Substitutions in a minibinder against a Nonomuraea membrane protein

The target is a membrane protein from Nonomuraea, possibly a single domain of it.

Target sequence: MAARAARTMMTSACAAIALGFSAAPANADEPTLPAAPKKVYSIEKIGKLMTNVHDGTRLLASCQADKGGTCTISRTFSVTRTIGVALGVSRSFVSGELNMSSARTVEVRAACTSRAFTSNNQIYKAYPSGTRQWYKVVEKYYVGGKLKRTTKSVPLQAFNPQGVSCLMRTK

Starting binder sequence: DIIRRVLLNLAQMMDDDGPDSEIAERVIDDVVDSIMQQTGGGNSPDRRRRLRRLIKRAIRREARRR

Predicted structure:
């Protein structure tokens, strides 16, 4: 190894002295990089697709009545489709991997009438309902076709609105 | 920042979305793993158990505020 490298360097040194002027810009001086590095991205799902869930972070509307009464929420809402991203991937990459629409919003209609209120300390609330998938973005780093590093994001979620869930809550 | 957002979403899932606590437990484990890697404190089972307990307590506290 060292003898081969030294012999090559010594004969190249004579040619390299002749080369130091004429060949220096061209080609030879970056042989230390074996191959261009490559990053490959994928989605790792955490569990199954969750159905019939709601997004409690997005109160759409609320209504109240006195004890014994009812109230109704009847409206159309424009709700954002949530798609988490990490490690520099795009929203469209994730939506493609999850077989999800990349459209920013979904119109959903609420048509909910509450049951009779059992106290004056209750409120009827509407939230987006739909599906949720938990996942991580996975980055695999290759040099010369060899896997050198795998990096995973924190858990992310995608929430796809399909309707509205109305729930009785305590104030 | 991102971890806080995950914890808030988990609090909602554990109280209101209902049916699949197995997924919530897997997400919690991934959050714990991420924190342990970022802080570099080694792979102590006791440290992992304490952190997991703290995270679950924080999730329950956040869920009660809703």
């Amino acid at each position: 190894m060292a003898a081969r490298a030294a012999r090559t360097m010594m004969t190249s040194a004579c040619a390299a002295i002749a080369l130091g002027f004429s060949a220096a810009p061209a080609n030879a001086d970056e042989p230390t990089l074996p191959a261009a590095p490559k990053k490959v991205y994928s989605i790792e799902k955490i569990g199954k697709l969750m159905t019939n869930v709601h997004d409690g972070t997005r109160l759409l509307a609320s209504c109240q009545a006195d004890k014994g009464g009812t109230c109704t929420i009847s409206r159309t809402f424009s709700v954002t489709r949530t798609i988490g991203v990490a490690l520099g991937v795009s929203r469209s990459f994730v939506s493609g991997e999850l077989n999800m629409s990349s459209a920013r919003t979904v119109e959903v209609r609420a048509a909910c009438t509450s049951r009779a209120f059992t106290s004056n300390n209750q409120i009827y609330k509407a939230y987006p309902s739909g599906t949720r998938q938990w996942y991580k973005v996975v980055e695999k780093y290759y040099v010369g076709g060899k896997l050198k590093r795998t990096t995973k994001s924190v858990p992310l979620q995608a929430f796809n609105p399909q309707g509205v869930s109305c729930l009785m809550r305590t104030k | 920042d991102i971890i806080r957002r995950v914890l808030l979403n988990l609090a909602q899932m554990m109280d209101d979305d209902g049916p699949d606590s197995e997924i919530a437990e897997r997400v919690i484990d991934d959050v714990v793993d991420s924190i342990m890697q970022q802080t570099g404190g080694g792979n102590s089972p006791d440290r992992r158990r304490r952190l997991r307990r703290l995270i679950k307590r924080a999730i329950r506290r956040e869920a009660r505020r809703r």

All structures and binding effects described here come from computer prediction, not measurement.

Problem: Does S34Y make the binder stick better to the target?

Solution: Yes, predicted binding improves greatly. Ser34, in the binder's second helix, only grazes target Val154, whereas Tyr34 lies against both Ser153 and Val154. The ring probably covers loop surface that serine is too short to reach. This becomes the working design.

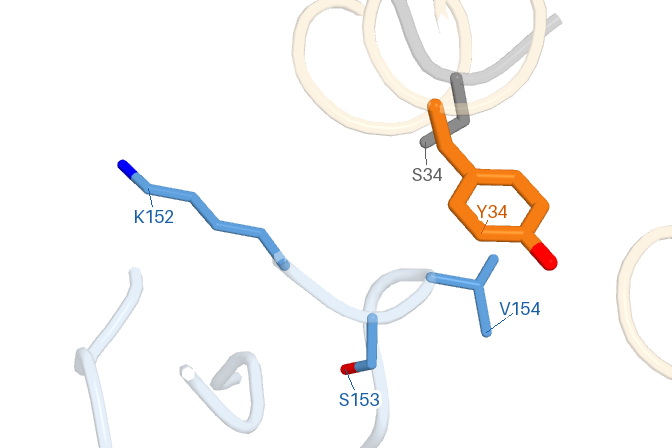
S34Y beside target Lys152, Ser153 and Val154, with the old side chain gray, the new one orange and target residues blue. The close-ups each come from a single predicted structure, whose polar contacts are dashed; the discussion ignores those that don't recur across predictions.

Problem: Should we expect Q12S+V31L to leave binding intact, or change it?

Solution: Change it for the better, the prediction says. In the first helix, Gln12 rests against target Gly56; Ser12 does too, and hydrogen-bonds to its backbone. In the second, Leu31 takes over valine's contact with target Pro155, while binder Asp30 leaves that proline and nears target Glu44. Either substitution could supply the gain, and both enter the working design.

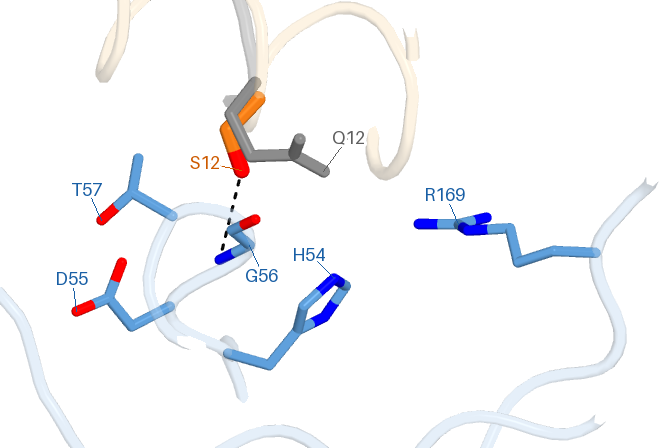
Q12S with target His54, Asp55, Gly56, Thr57 and Arg169.

Problem: True or false: D30T would boost affinity for the target.

Solution: False; predicted affinity stays level. Asp30, in the second helix, touches target Ile46 and forms a salt bridge with Lys136, but sits near the like-charged Glu44. Thr30 still touches Ile46 and Lys136 and adds Pro155. Losing the attraction and the repulsion together may roughly cancel out. The working design keeps Asp30.

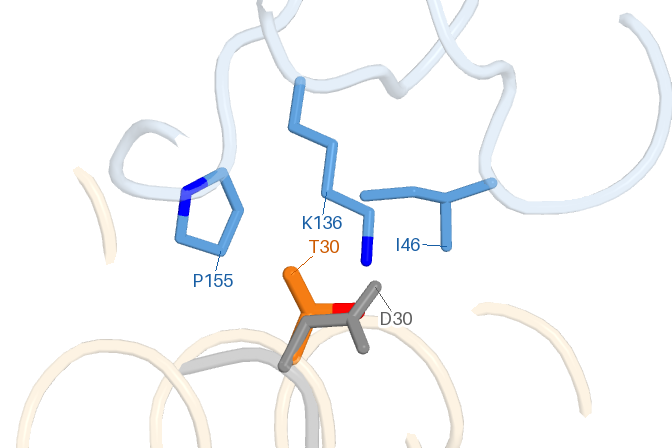
D30T with target Ile46, Lys136 and Pro155.

Problem: Is D30L likely to strengthen binding?

Solution: No, it is predicted to weaken it greatly. Leu30 retains aspartate's contact with target Ile46 but loses Lys136 altogether, and binder Leu31 comes off target Pro155. Since threonine does without the salt bridge, the likelier trouble is a larger, wholly nonpolar side chain beside the charged lysine. Asp30 stays.

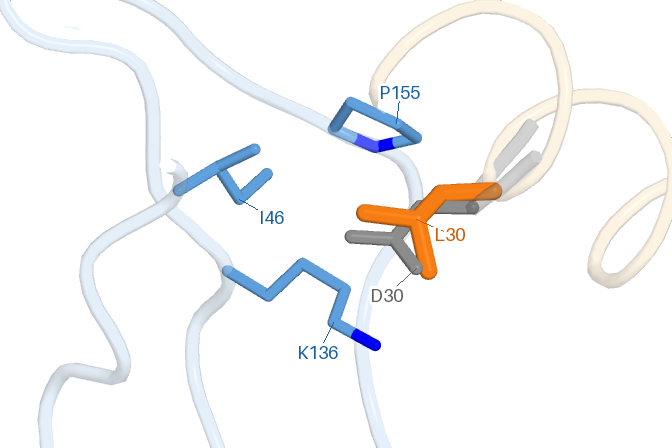
D30L with target Ile46, Lys136 and Pro155.

Problem: If we swap in V6K+S12A, does the binder hold onto the target any differently?

Solution: Yes, its modelled hold weakens. Val6, in the first helix, lies against target Trp134; Lys6 moves to Val154 and Pro155, hydrogen-bonding to the proline's backbone. Ala12 still touches target Gly56 but has no hydroxyl to bond with it. Leaving the tryptophan, losing that bond or both may be responsible. Neither substitution is kept.

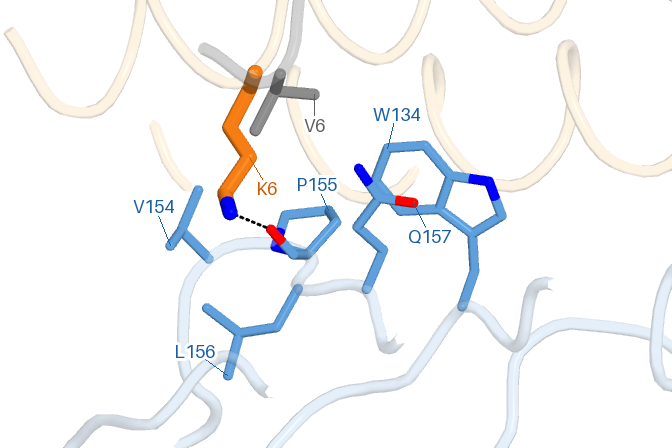
V6K with target Trp134, Val154, Pro155 and Gln157.

Problem: We plan to introduce R26Y+V27N. What happens to binding?

Solution: Predicted binding decreases sharply. In the second helix, Arg26 rests on target Ile46, and Val27 on Trp134 and Pro155. The variant cannot be placed reliably on the target, so its contacts are unknown. Polar asparagine plausibly suits that hydrophobic patch poorly, though the tyrosine may contribute. The working design is unchanged.

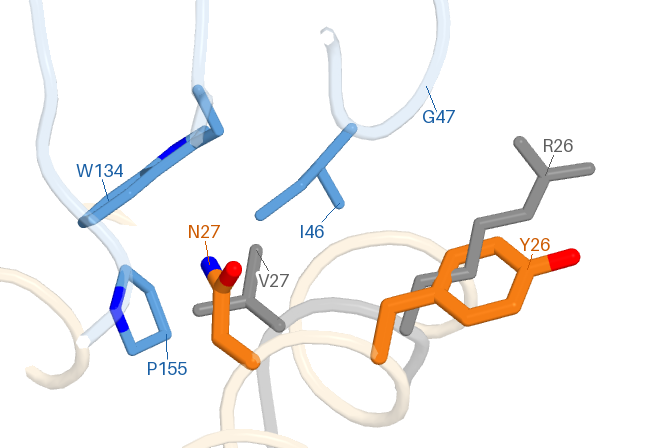
R26Y+V27N with target Ile46, Gly47, Trp134 and Pro155.

Problem: Does R66S make the binder stick better?

Solution: No, computed binding stays roughly where it was. Arg66, at the binder's C-terminus, hydrogen-bonds to the backbone of target Gly56 but lies near the positive Arg169. Ser66 makes no lasting contact, so the lost bond may offset the relieved repulsion. Serine is not adopted.

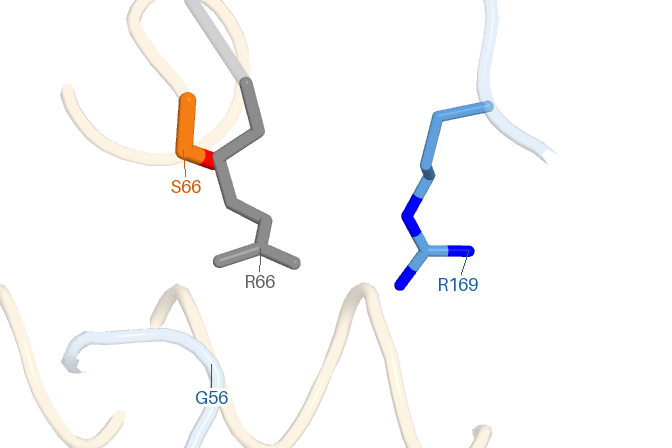
R66S with target Gly56 and Arg169.

Problem: Should we expect S12Q+L31W to leave binding intact, or change it?

Solution: Change it, much for the worse in the prediction. Gln12 keeps serine's hydrogen bond to target Gly56 and adds bonding to His54, while Trp31 touches Pro155 as leucine does. However, binder Ile2 loses target Val154, and binder Met13 loses target Arg132. The bulky tryptophan may disturb how the helices sit, but its effect cannot be separated from the return to glutamine. Both are discarded.

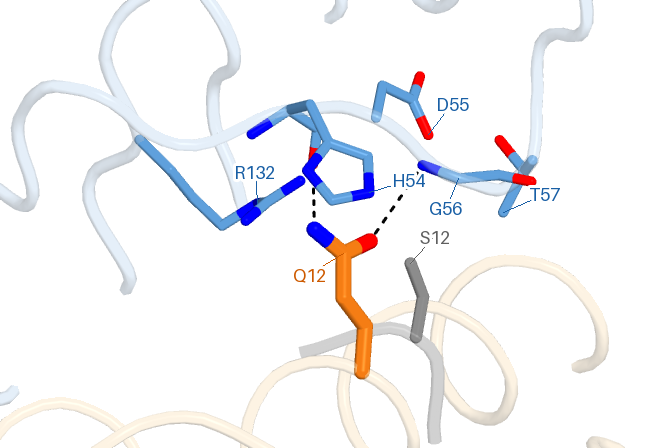
S12Q with target His54, Gly56, Thr57 and Arg132.

Problem: True or false: N9Y would boost affinity.

Solution: False; modelled affinity holds steady. Asn9, in the first helix, touches target Trp134 and Gln157 and hydrogen-bonds to the latter. Tyr9 gives up the bond, keeps touching both and reaches Thr57. The site appears to have room for a ring without rewarding it. Asn9 remains.

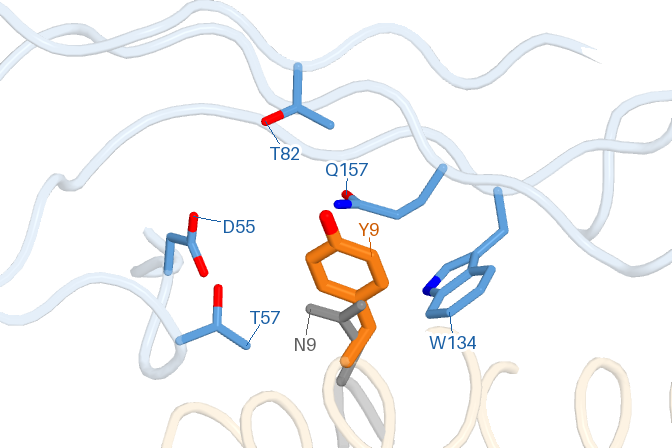
N9Y with target Thr57, Trp134 and Gln157.

Problem: Is D20M likely to strengthen binding?

Solution: No, it is predicted to be neutral. Asp20, early in the second helix, only brushes target Lys48 and Met50, and Met20 finds no stable partner. A hydrophobic side chain presumably gains little at this edge. Elsewhere, hydrogen bonds from binder Asn9 and Ser12 disappear without evident cost. Asp20 is retained.

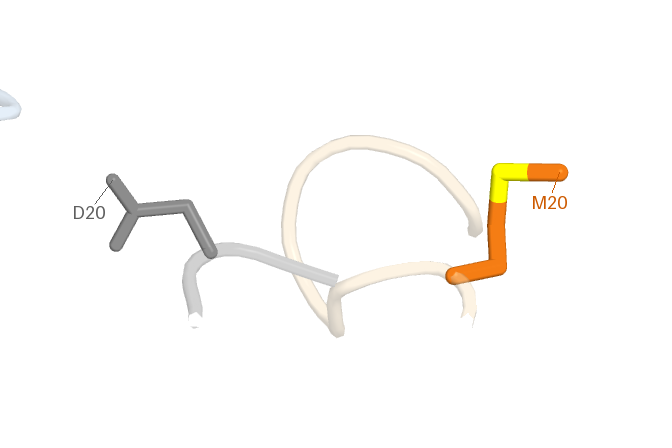
D20M, with the old binder overlaid on the new pose and no target residue near enough to draw.

Problem: If we swap in D30N, does the binder hold on any differently?

Solution: Not really; the predicted hold is as before. Asn30 keeps aspartate's contacts with target Ile46 and Lys136, replaces the salt bridge with a hydrogen bond and removes the charge near Glu44. Taken with threonine and leucine, this suggests that the position needs a compact polar side chain, charged or not. The working design keeps Asp30.

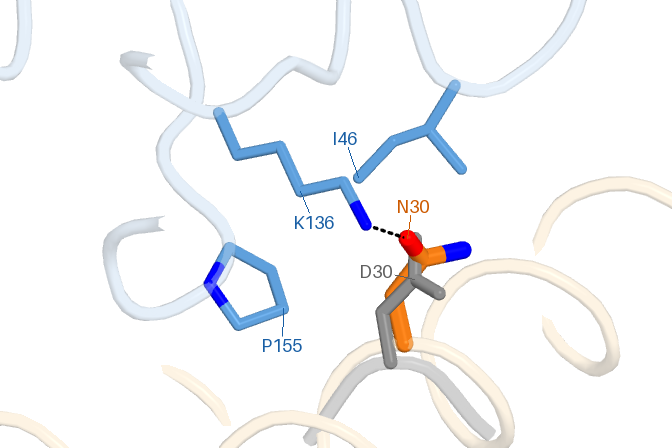
D30N with target Ile46, Lys136 and Pro155.

Problem: We plan to introduce I23R. What happens to binding?

Solution: It decreases, according to the prediction. Ile23, in the second helix, sits against target Met50. Arg23 does too, while binder Asp16 switches its salt bridge from target Arg169 to Arg132. The contacts alone do not explain the loss, but a charged side chain probably suits the nonpolar methionine less well. Ile23 stays.

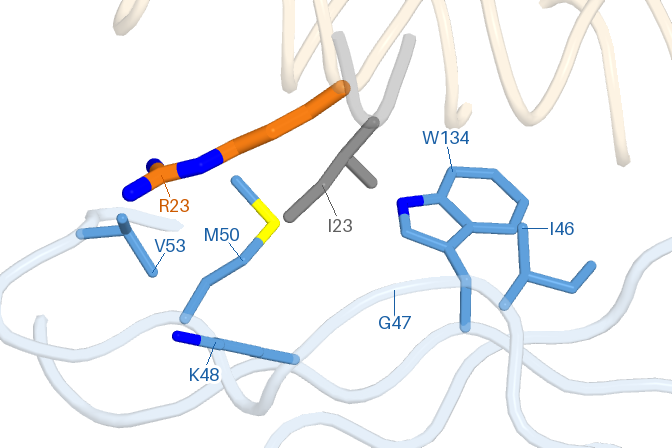
I23R with target Ile46, Gly47, Lys48, Met50 and Trp134.

Problem: Does N9Q+Y34F make the binder stick better?

Solution: No, predicted binding hardly moves. Gln9 preserves asparagine's contact with target Trp134 and hydrogen bond to Gln157, and adds Thr57. Phe34 covers target Ser153 and Val154 as tyrosine does, suggesting that the ring matters more than its hydroxyl. Neither is carried forward.

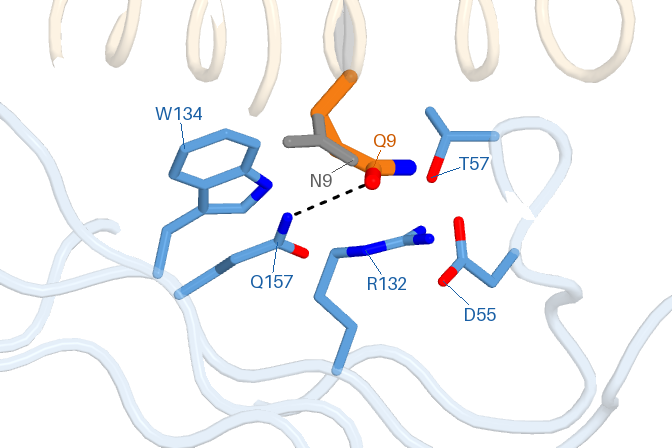
N9Q with target Thr57, Arg132, Trp134 and Gln157.

Problem: Should we expect R66H to leave binding intact, or change it?

Solution: Leave it intact, as modelled. His66 gives up arginine's hydrogen bond to target Gly56 and its repulsion with Arg169, and only skims Gly56, Thr57 and Lys125. As with serine, removing the charge without making a firm contact seems to bring nothing. The working design is unchanged.

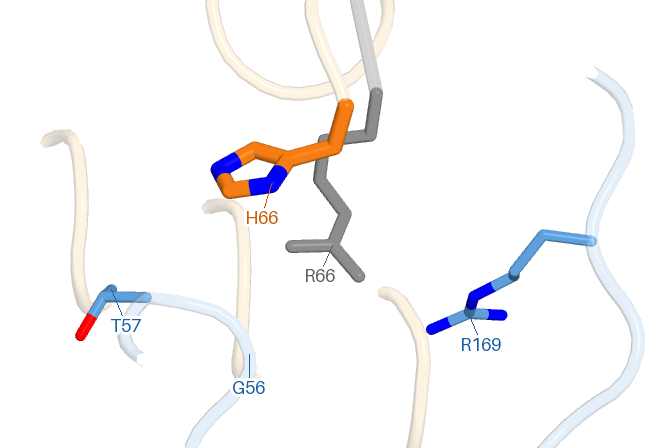
R66H with target Gly56, Thr57 and Arg169.

Problem: True or false: V32I+R66Q would boost affinity.

Solution: True, predicted affinity goes up. Position 32, in the second helix, has no persistent target contact as valine or isoleucine. Gln66 sheds arginine's charge, rests on target Gly56 and hydrogen-bonds through its own backbone to Arg169. Binder Asp15 also gains a salt bridge to that arginine and contact with target His54. These contacts point toward Gln66, but Ile32 could help indirectly, perhaps by steadying the fold. Both join the working design.

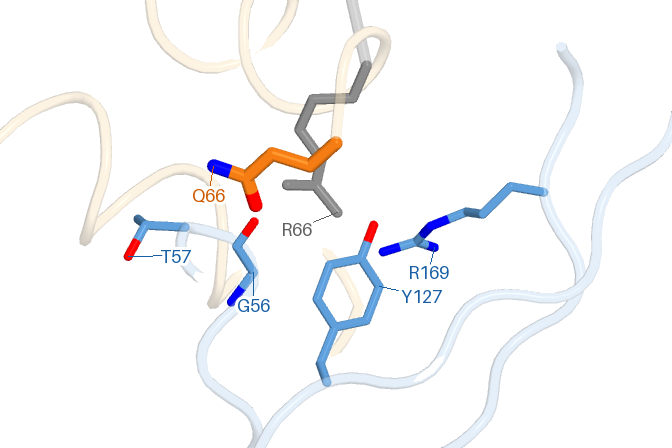
R66Q with target Gly56, Thr57, Tyr127 and Arg169.

Problem: Is L10A+Q66E likely to strengthen binding?

Solution: No, it is expected to weaken it severely. Ala10, in the first helix, still touches target Trp134, but offers far less nonpolar surface than leucine. Glu66 stays on target Gly56 yet loses the backbone hydrogen bond to Arg169 and forms no salt bridge in return. Either substitution could account for the drop, and neither is kept.

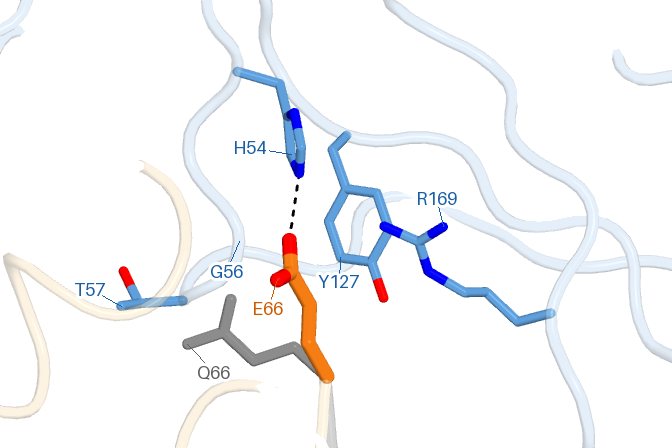
Q66E with target His54, Gly56, Thr57 and Arg169.

Problem: If we swap in M14Q+R26E, does the binder hold on any differently?

Solution: Not really; the computed hold is about the same. Neither Met14 nor Gln14, in the first helix, engages the target consistently. Glu26 leans on target Ile46 as arginine does, so this contact probably depends on the side chain's carbon stretch more than its charge. The working design stays as it is.

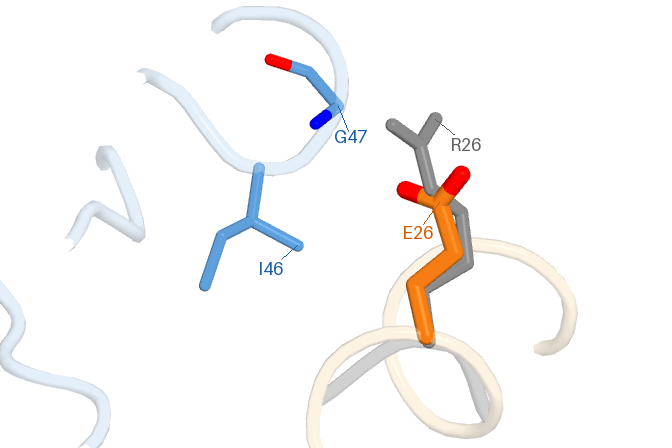
R26E with target Ile46 and Gly47.

Problem: We plan to introduce I2P+V6T. What happens to binding?

Solution: Predicted binding stays put. Pro2 keeps isoleucine's contact with target Val154, and the start of a helix generally tolerates proline. Thr6, shaped much like valine, remains on target Trp134 and adds a hydrogen bond to the Pro155 backbone, with no apparent net benefit. Neither is adopted.

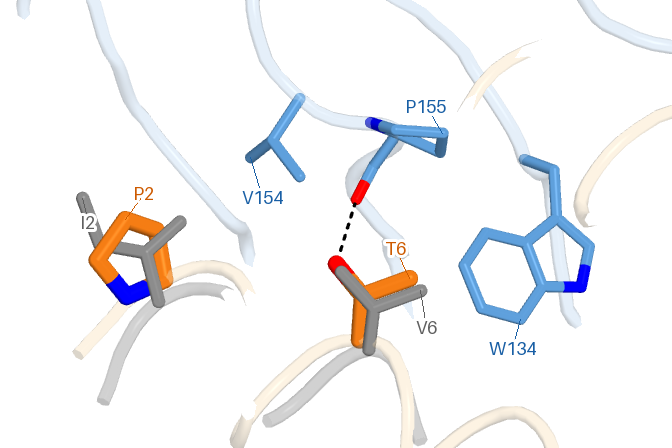
I2P+V6T with target Trp134, Val154 and Pro155.

The best design overall carries Q12S+V31L+V32I+S34Y+R66Q. It is predicted to bind far better than the starting binder, with a confidently modelled interface.

Final binder sequence: DIIRRVLLNLASMMDDDGPDSEIAERVIDDLIDYIMQQTGGGNSPDRRRRLRRLIKRAIRREARRQ

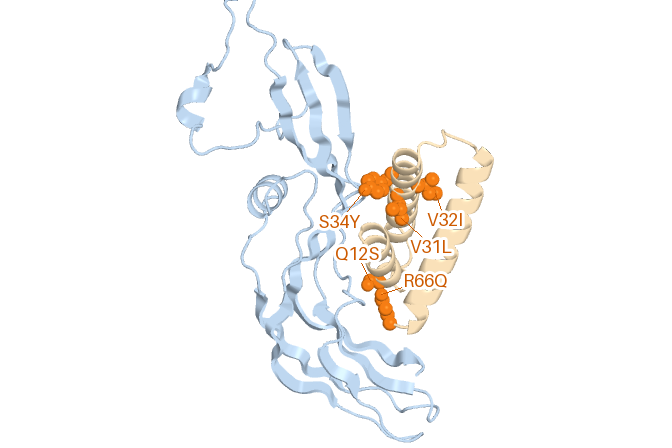
The whole final complex, with the target pale blue, the binder pale orange and side chains that differ from the start as orange spheres.

The predictions favor a largely nonpolar face over target Trp134, Pro155 and Met50, supplied by binder Val6, Leu10, Met13, Ile23, Val27 and Leu31. They also favor an aromatic ring at binder position 34, against target Ser153 and Val154, the clearest gain from a single substitution.

Around that core, they favor a compact polar residue at binder position 30, facing target Lys136. Binder Ser12 and Gln66 suit the target surface around Gly56 and Arg169, though each arrives with a second substitution. Binder positions 2, 9, 14 and 20 appear tolerant, and position 26 accepts either charge.

The predictions argue against leucine at binder position 30 and arginine at 23. Less certainly, because these appear only in pairs, they warn against lysine at 6, alanine at 10, asparagine at 27 and tryptophan at 31. Extra hydrogen bonds alone are a poor guide: the favored designs preserve the nonpolar core and extend it over nearby target surface.